# Side-chain substitutions in a minibinder against an ArsR family regulator

The target was a DNA-binding transcriptional ArsR family regulator from Actinomycetes.

Target sequence: MAALDVLADPSRRHIVELVSGGELNASAIAAHFDFSRPAVSQHLAILVDGGVLDVRRAGTRRYFRLNPASLTEAGDWLQAQASRWTRVLDALESALDEGEI

Starting binder: STLAEELREAIRSLRELLARTTDGDKRRRIRRAIRAGKVILGVAEIAEGAAGLLPDAERMKREIARDARKVERIIRKARRV

Modelled complex:
């Protein structure tokens, strides 16, 4: 659920799409946006704090990559909700088939 | 219409069914269905774009939409009473 909240922002979704094919440093990410470097850095911090991105240092540069576990966990959670809805609807339908309302 | 719209309609229909249902067990099952549907609706309203980034997103959307349409079938059966 936390990953879904963090990714409600369209700019943060765009950042995730950019890094989905491999890690990028902050400058490479910032080049895709019109807003300031501090604003990009704030989005990256939110994504790291929310567990969506991991950061590693290589010398003076920071590289950002997708944390696949966070998206897998959110996907598993949403699938569980969808499956629960299927099960409760099936149970309701069965109860109605056994008798009239 | 969007998935959120389909979910809102399904939940509305379930609430109408609840209003005319007197059997306690059936009422409990209807309330469970409404609660479970509202969780999914919340995601669709607030985070649909984010949900699109999840693994198997398109399959889950189809599954959810199928179940939303199934609610209409359930309601139609109940109205024949």
């Amino acid at each position: 659920m936390a990953a879904l909240d963090v990714l409600a922002d369209p700019s943060r979704r765009h950042i995730v799409e950019l890094v989905s094919g491999g890690e990028l440093n902050a400058s490479a990410i910032a080049a895709h946006f019109d807003f300031s470097r501090p604003a990009v850095s704030q989005h990256l911090a939110i994504l790291v704090d929310g567990g969506v991105l991991d950061v590693r240092r290589a010398g003076t540069r920071r590289y950002f990559r997708l944390n696949p576990a966070s998206l897998t966990e959110a996907g598993d959670w949403l699938q569980a909700q969808a499956s629960r809805w299927t099960r409760v609807l099936d149970a309701l339908e069965s109860a109605l088939d056994e008798g009239e309302i | 219409s969007t998935l959120a719209e389909e979910l809102r309609e399904a939940i509305r229909s379930l609430r109408e069914l609840l209003a005319r249902t007197t059997d306690g067990d059936k009422r409990r099952r209807i309330r469970r269905a409404i609660r479970a549907g509202k969780v999914i609706l919340g995601v669709a309203e607030i985070a649909e774009g984010a949900a699109g980034l999840l693994p198997d997103a398109e399959r889950m959307k189809r599954e959810i939409a199928r179940d939303a349409r199934k609610v209409e079938r359930i309601i139609r059966k109940a109205r024949r009473v």

Every binding outcome here was calculated from a predicted structure, so neither structures nor outcomes were measured.

## Trial 1

Together, binder substitutions R31E, G37A and L54I were predicted to be advantageous. In helix 2, alanine 37 rested against target W85, which glycine had only grazed, so its added methyl may have filled a gap. In the following loop, I54 fitted more loosely against target L4, L71, A74 and G75 than leucine had, while position 31 stayed outside the interface. No substitution could be credited alone, and all three were carried into the working design.

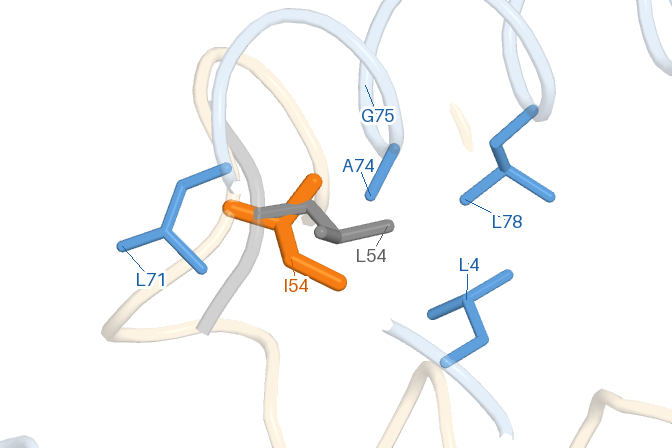
L54I, with the old side chain in gray, the new in orange, and target L4, L71, A74, G75 and L78 in blue. Here and below, any dashes link polar atoms that lie close in one sampled model; the discussion ignores those that don't recur across predictions.

## Trial 2

Predicted affinity fell sharply with A36G, I54P and E63R. In helix 3, R63 gained hydrogen bonds to target S83 and T86, but G36 only skimmed target W85 and P54 had no lasting contact. Lost packing, along with glycine's tendency to loosen helices, probably outweighed the new bonds. The working design was unchanged.

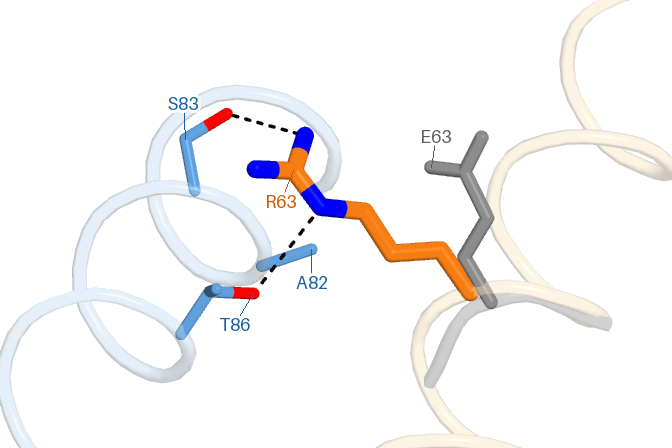
E63R near target A82, S83 and T86, with the old binder overlaid on the new pose.

## Trial 3

R32K, V43I and V71L were strongly disfavored by the calculation. No reliable complex emerged, so the new contacts were unknown. Binder V43 had lain against target W77, and binder V71 against target W85 and L89, where even one extra carbon may have caused crowding.

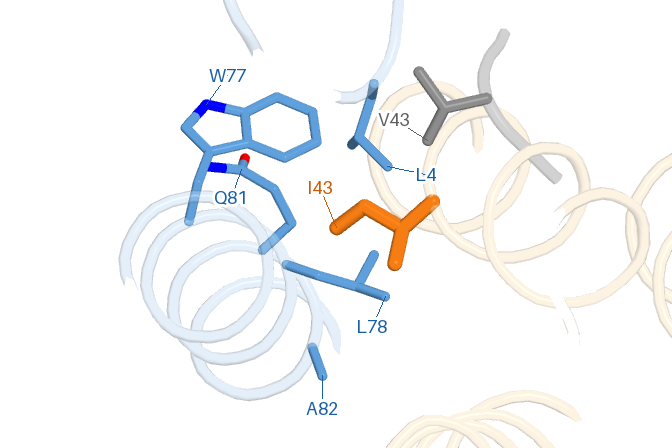
V43I, overlaid on the earlier pose, near target W77, L78 and Q81.

## Trial 4

A variant with V39Y, I74R and A78F was expected to be a much weaker binder. Y39 kept valine's partners, target W77 and Q81. Late in helix 3, R74 exchanged packing against target E93 for a salt bridge to target D97, while F78 lost alanine's contact with target L96. The new charge pair apparently could not compensate.

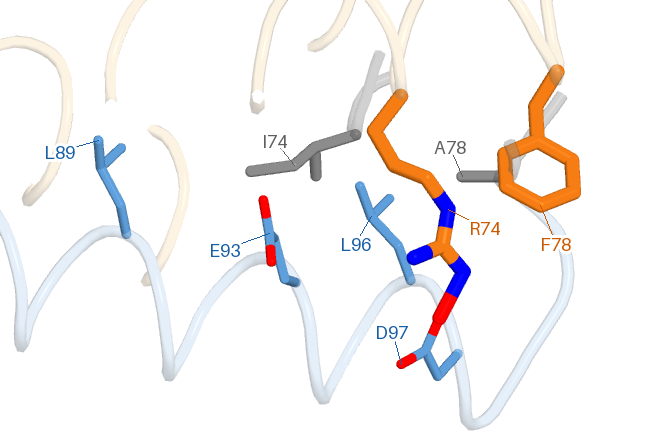
I74R and A78F beside target L89, E93, L96 and D97.

## Trial 5

D25M, A36W and I64W were predicted to diminish binding greatly. W36 spread across target R84, W85 and V88, and M25 found no stable partner. In helix 3, W64 reached target L78 but gave up isoleucine's packing and backbone hydrogen bond with target W85, suggesting that the large ring fitted poorly.

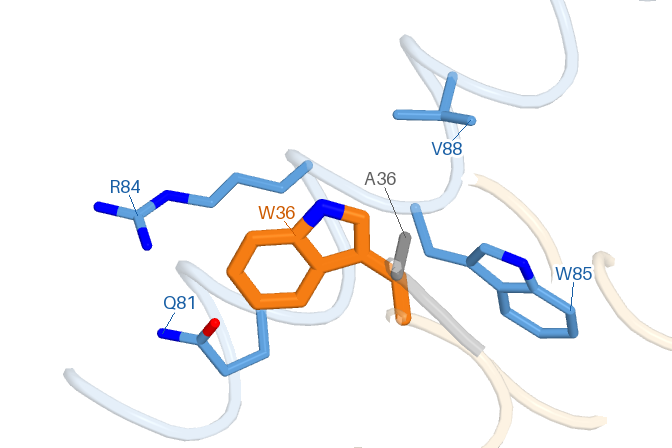
A36W among target Q81, R84, W85 and V88.

## Trial 6

Combining A36W with L53F and I74N was predicted to be highly damaging. W36 again broadened its contacts, F53 shifted from target R13 toward target S20, and N74 stayed against target E93. Binder L7, I30 and V39 all lost contacts, so the added bulk may have disturbed packing farther away.

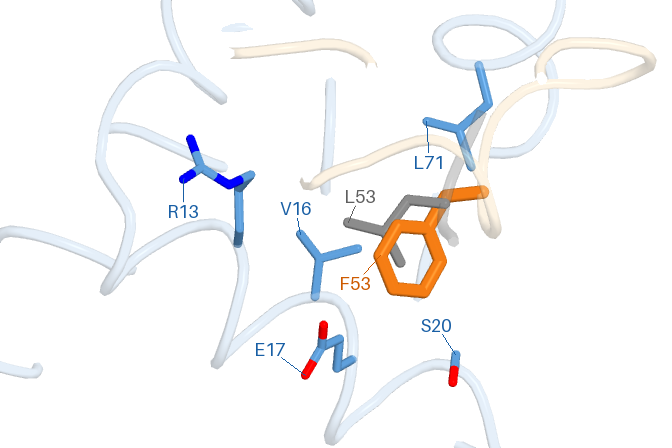
L53F near target R13, V16, E17 and S20.

## Trial 7

With I46R, A50L and V81S, predicted affinity fell. In helix 2, R46 gained a backbone hydrogen bond to target R13 but lost isoleucine's contacts with target L4 and L7, a nonpolar patch likely ill suited to a charge. L50 settled against target L7 and R13, while terminal S81 lost only a marginal contact.

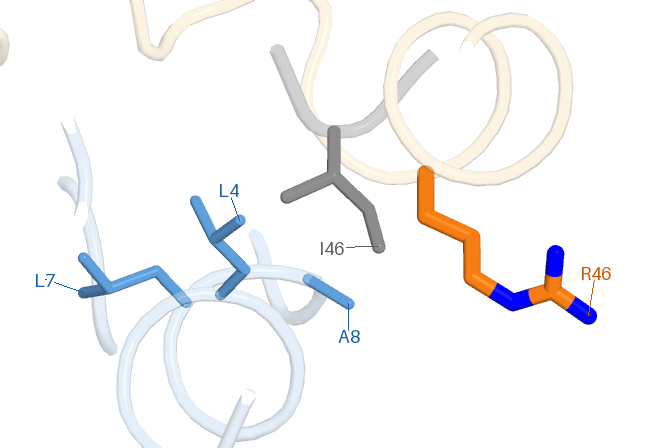
I46R beside target L4, L7 and A8.

## Trial 8

The calculation heavily disfavored K26F, V43L and D67Y. Yet each gained partners: F26 added target L92, L96 and I101, L43 added target M1, and Y67 packed more widely while moving its hydrogen bond from target T86 to target D90. These contacts did not explain the outcome.

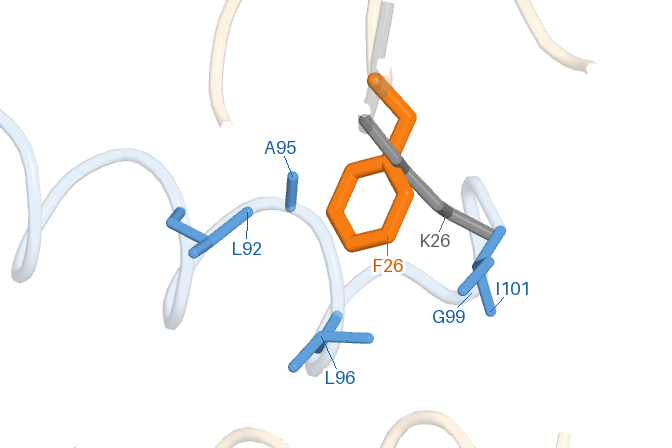
K26F among target L92, A95, L96 and I101.

## Trial 9

I40Y, I64M and A78I brought a steep fall in predicted affinity. Y40 kept target W85 but lost target Q81, and M64 no longer held target A82 or W85. I78 still met target L96. The compact, branched isoleucines at 40 and 64 may have matched this stretch better than a broad ring and a flexible chain.

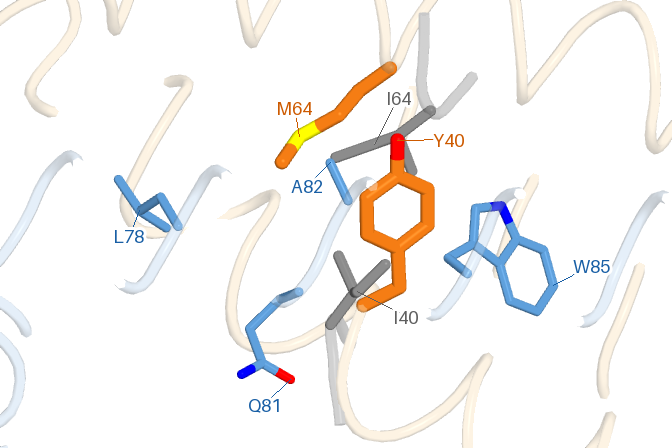
I40Y and I64M near target L78, Q81, A82 and W85.

## Trial 10

I30W, R32D and M60K were predicted to be severely damaging, and the binder could not be placed with confidence. Binder I30 had touched target L92, and binder M60 had covered target G75, L78 and Q79. Bulk at the first site or charge at the second could have disrupted this largely nonpolar packing.

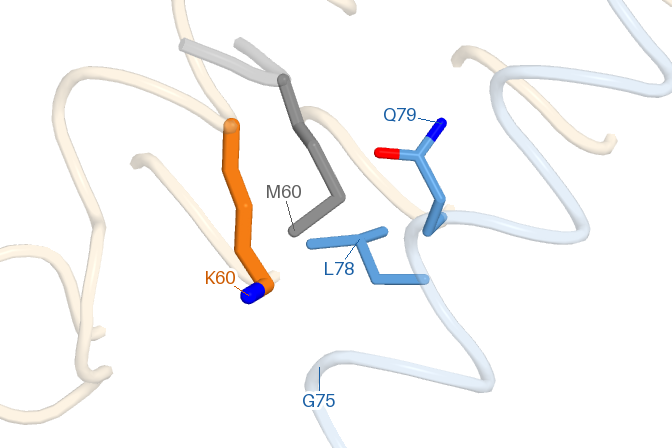
M60K, overlaid on the earlier pose, beside target G75, L78 and Q79.

## Trial 11

V43I, A57P and E63R were expected to give a far weaker binder. I43 added target L78 and Q81, and R63 hydrogen-bonded to target S83, but binder K26, R29 and I46 lost contacts. Position 57 made no stable contact before or after, so any effect of proline was probably on the shape of helix 3.

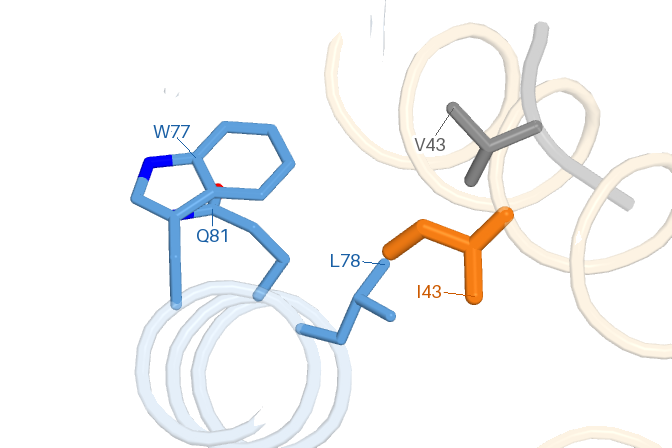
V43I near target W77, L78 and Q81, with the old binder overlaid on the new pose.

## Trial 12

R32F, I64L and V81K were predicted to diminish binding. F32 remained peripheral, and K81 gained a hydrogen bond to the backbone of target L96. L64 preserved packing against target A82 and W85 but lost the backbone hydrogen bond to the latter, hinting that side-chain branching mattered here.

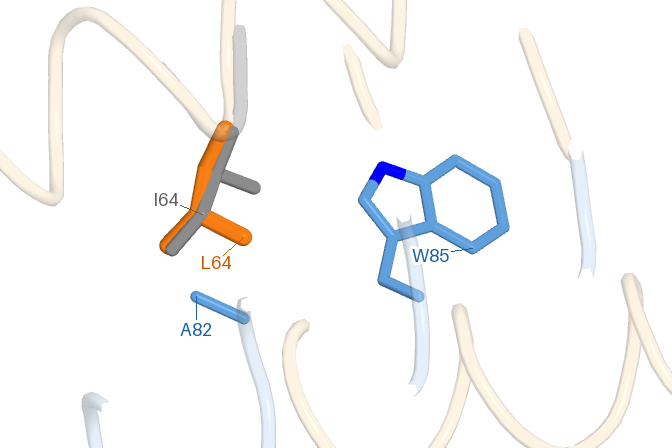
I64L beside target A82 and W85.

## Trial 13

R32L, G49E and R59Q were strongly disfavored, and the calculation yielded no trustworthy binding geometry. Binder G49 had made a backbone hydrogen bond to target R13, and binder R59 a hydrogen bond to target Q79. Glutamate may have obstructed the first, and the shorter glutamine may have missed the second.

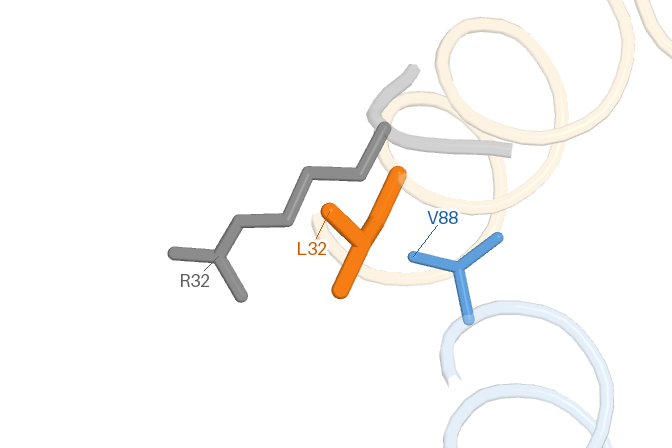
R32L, overlaid on the earlier pose, near target V88.

## Trial 14

With R32E, M60I and K61I, predicted affinity rose. I60 retained target L78 and Q79, though not target G75, with a less flexible side chain, while position 61 remained outside the interface. E32 only brushed target R84, as arginine had, but reversing the charge may have eased repulsion. Their contributions could not be separated, and all three joined the working design.

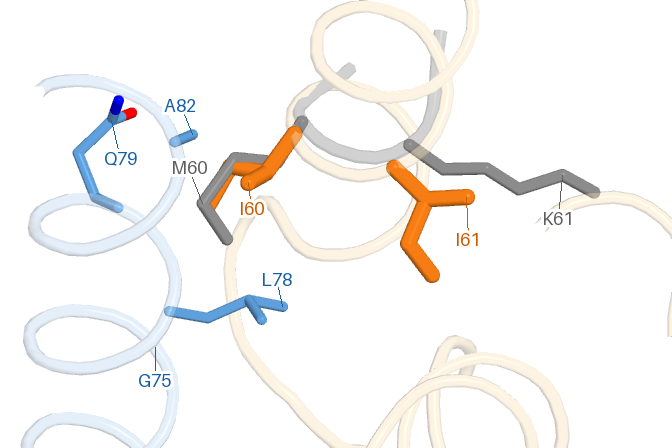
M60I and K61I with target G75, L78, Q79 and A82.

## Trial 15

The calculation disfavored I46L combined with the reversions I54L and I60M. Positions 46 and 60 kept their partners, L54 traded target A74 for target L71, and binder P55 lost its contact with that leucine. Such small shifts explained little, although isoleucine's shape may have suited at least one site.

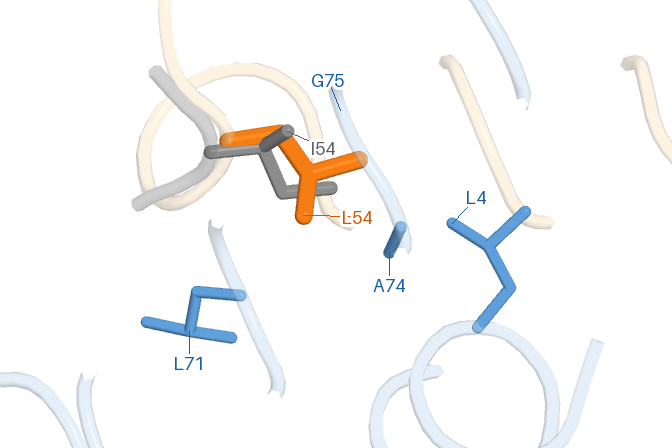
I54L among target L4, L71, A74 and G75.

## Trial 16

T21W, A37R and V71W were predicted to be very damaging, leaving no dependable model of the complex. Binder loop residue T21 had been peripheral, but binder A37 and V71 had both pressed against target W85. Their much larger replacements probably lacked room.

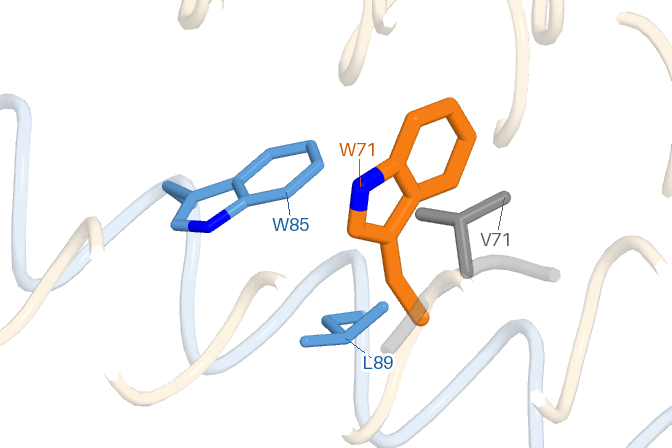
V71W near target W85 and L89.

## Trial 17

K26I, E32D and A68M were predicted to be tolerated, with essentially no change. I26 kept target L96 but lost target A95 and lysine's hydrogen bond to the backbone of target E100. Closer packing of D32 against target V88 and M68 against target W85 may have offset this. The substitutions were not carried forward.

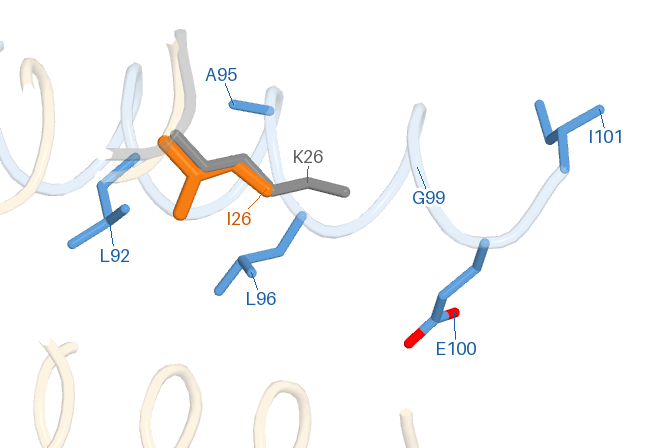
K26I near target A95, L96, E100 and I101.

## The final design and what the target wants

The best design came from trial 14 and carried R31E, R32E, G37A, L54I, M60I and K61I. It was expected to be a much stronger binder than the starting design, and its interface was predicted with confidence.

Final binder: STLAEELREAIRSLRELLARTTDGDKRRRIEEAIRAAKVILGVAEIAEGAAGLIPDAERIIREIARDARKVERIIRKARRV

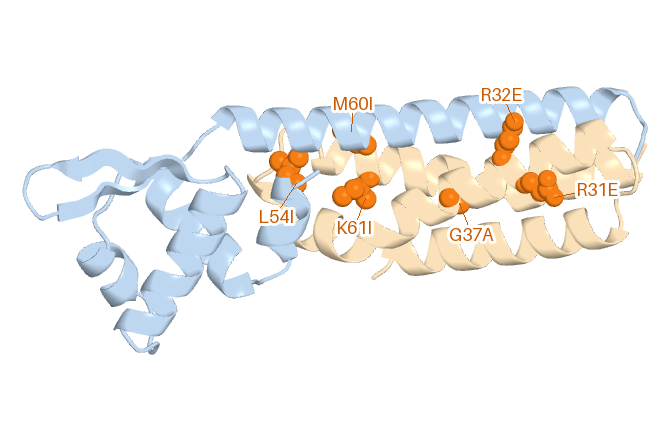
The final complex, with the target in pale blue, the binder in pale orange and side chains changed from the start as orange spheres.

The predictions favored compact nonpolar side chains around target W85, chiefly binder A36, A37, I40, I64 and V71. Binder V39, V43 and I60 extended this surface over target W77 to Q81, while binder I46, A50, L53 and I54 met the target's N-terminal region. At the other end, binder I30 and A78 rested on target L92 and L96.

The favored design also kept polar partners: binder G49, R59 and D67 hydrogen-bonded to target R13, Q79 and T86, respectively, and binder K70 and K77 formed salt bridges with target D90 and E93. An acidic residue at binder position 32, near target R84, appeared suitable.

The predictions disfavored combinations that enlarged binder positions 36, 37, 40, 43 or 71, replaced I64, put charge at 46, 49 or 60, or introduced proline at 54 or 57. Because substitutions always came in groups, each preference remained an inference, but a close fit appeared to matter more than a broader reach.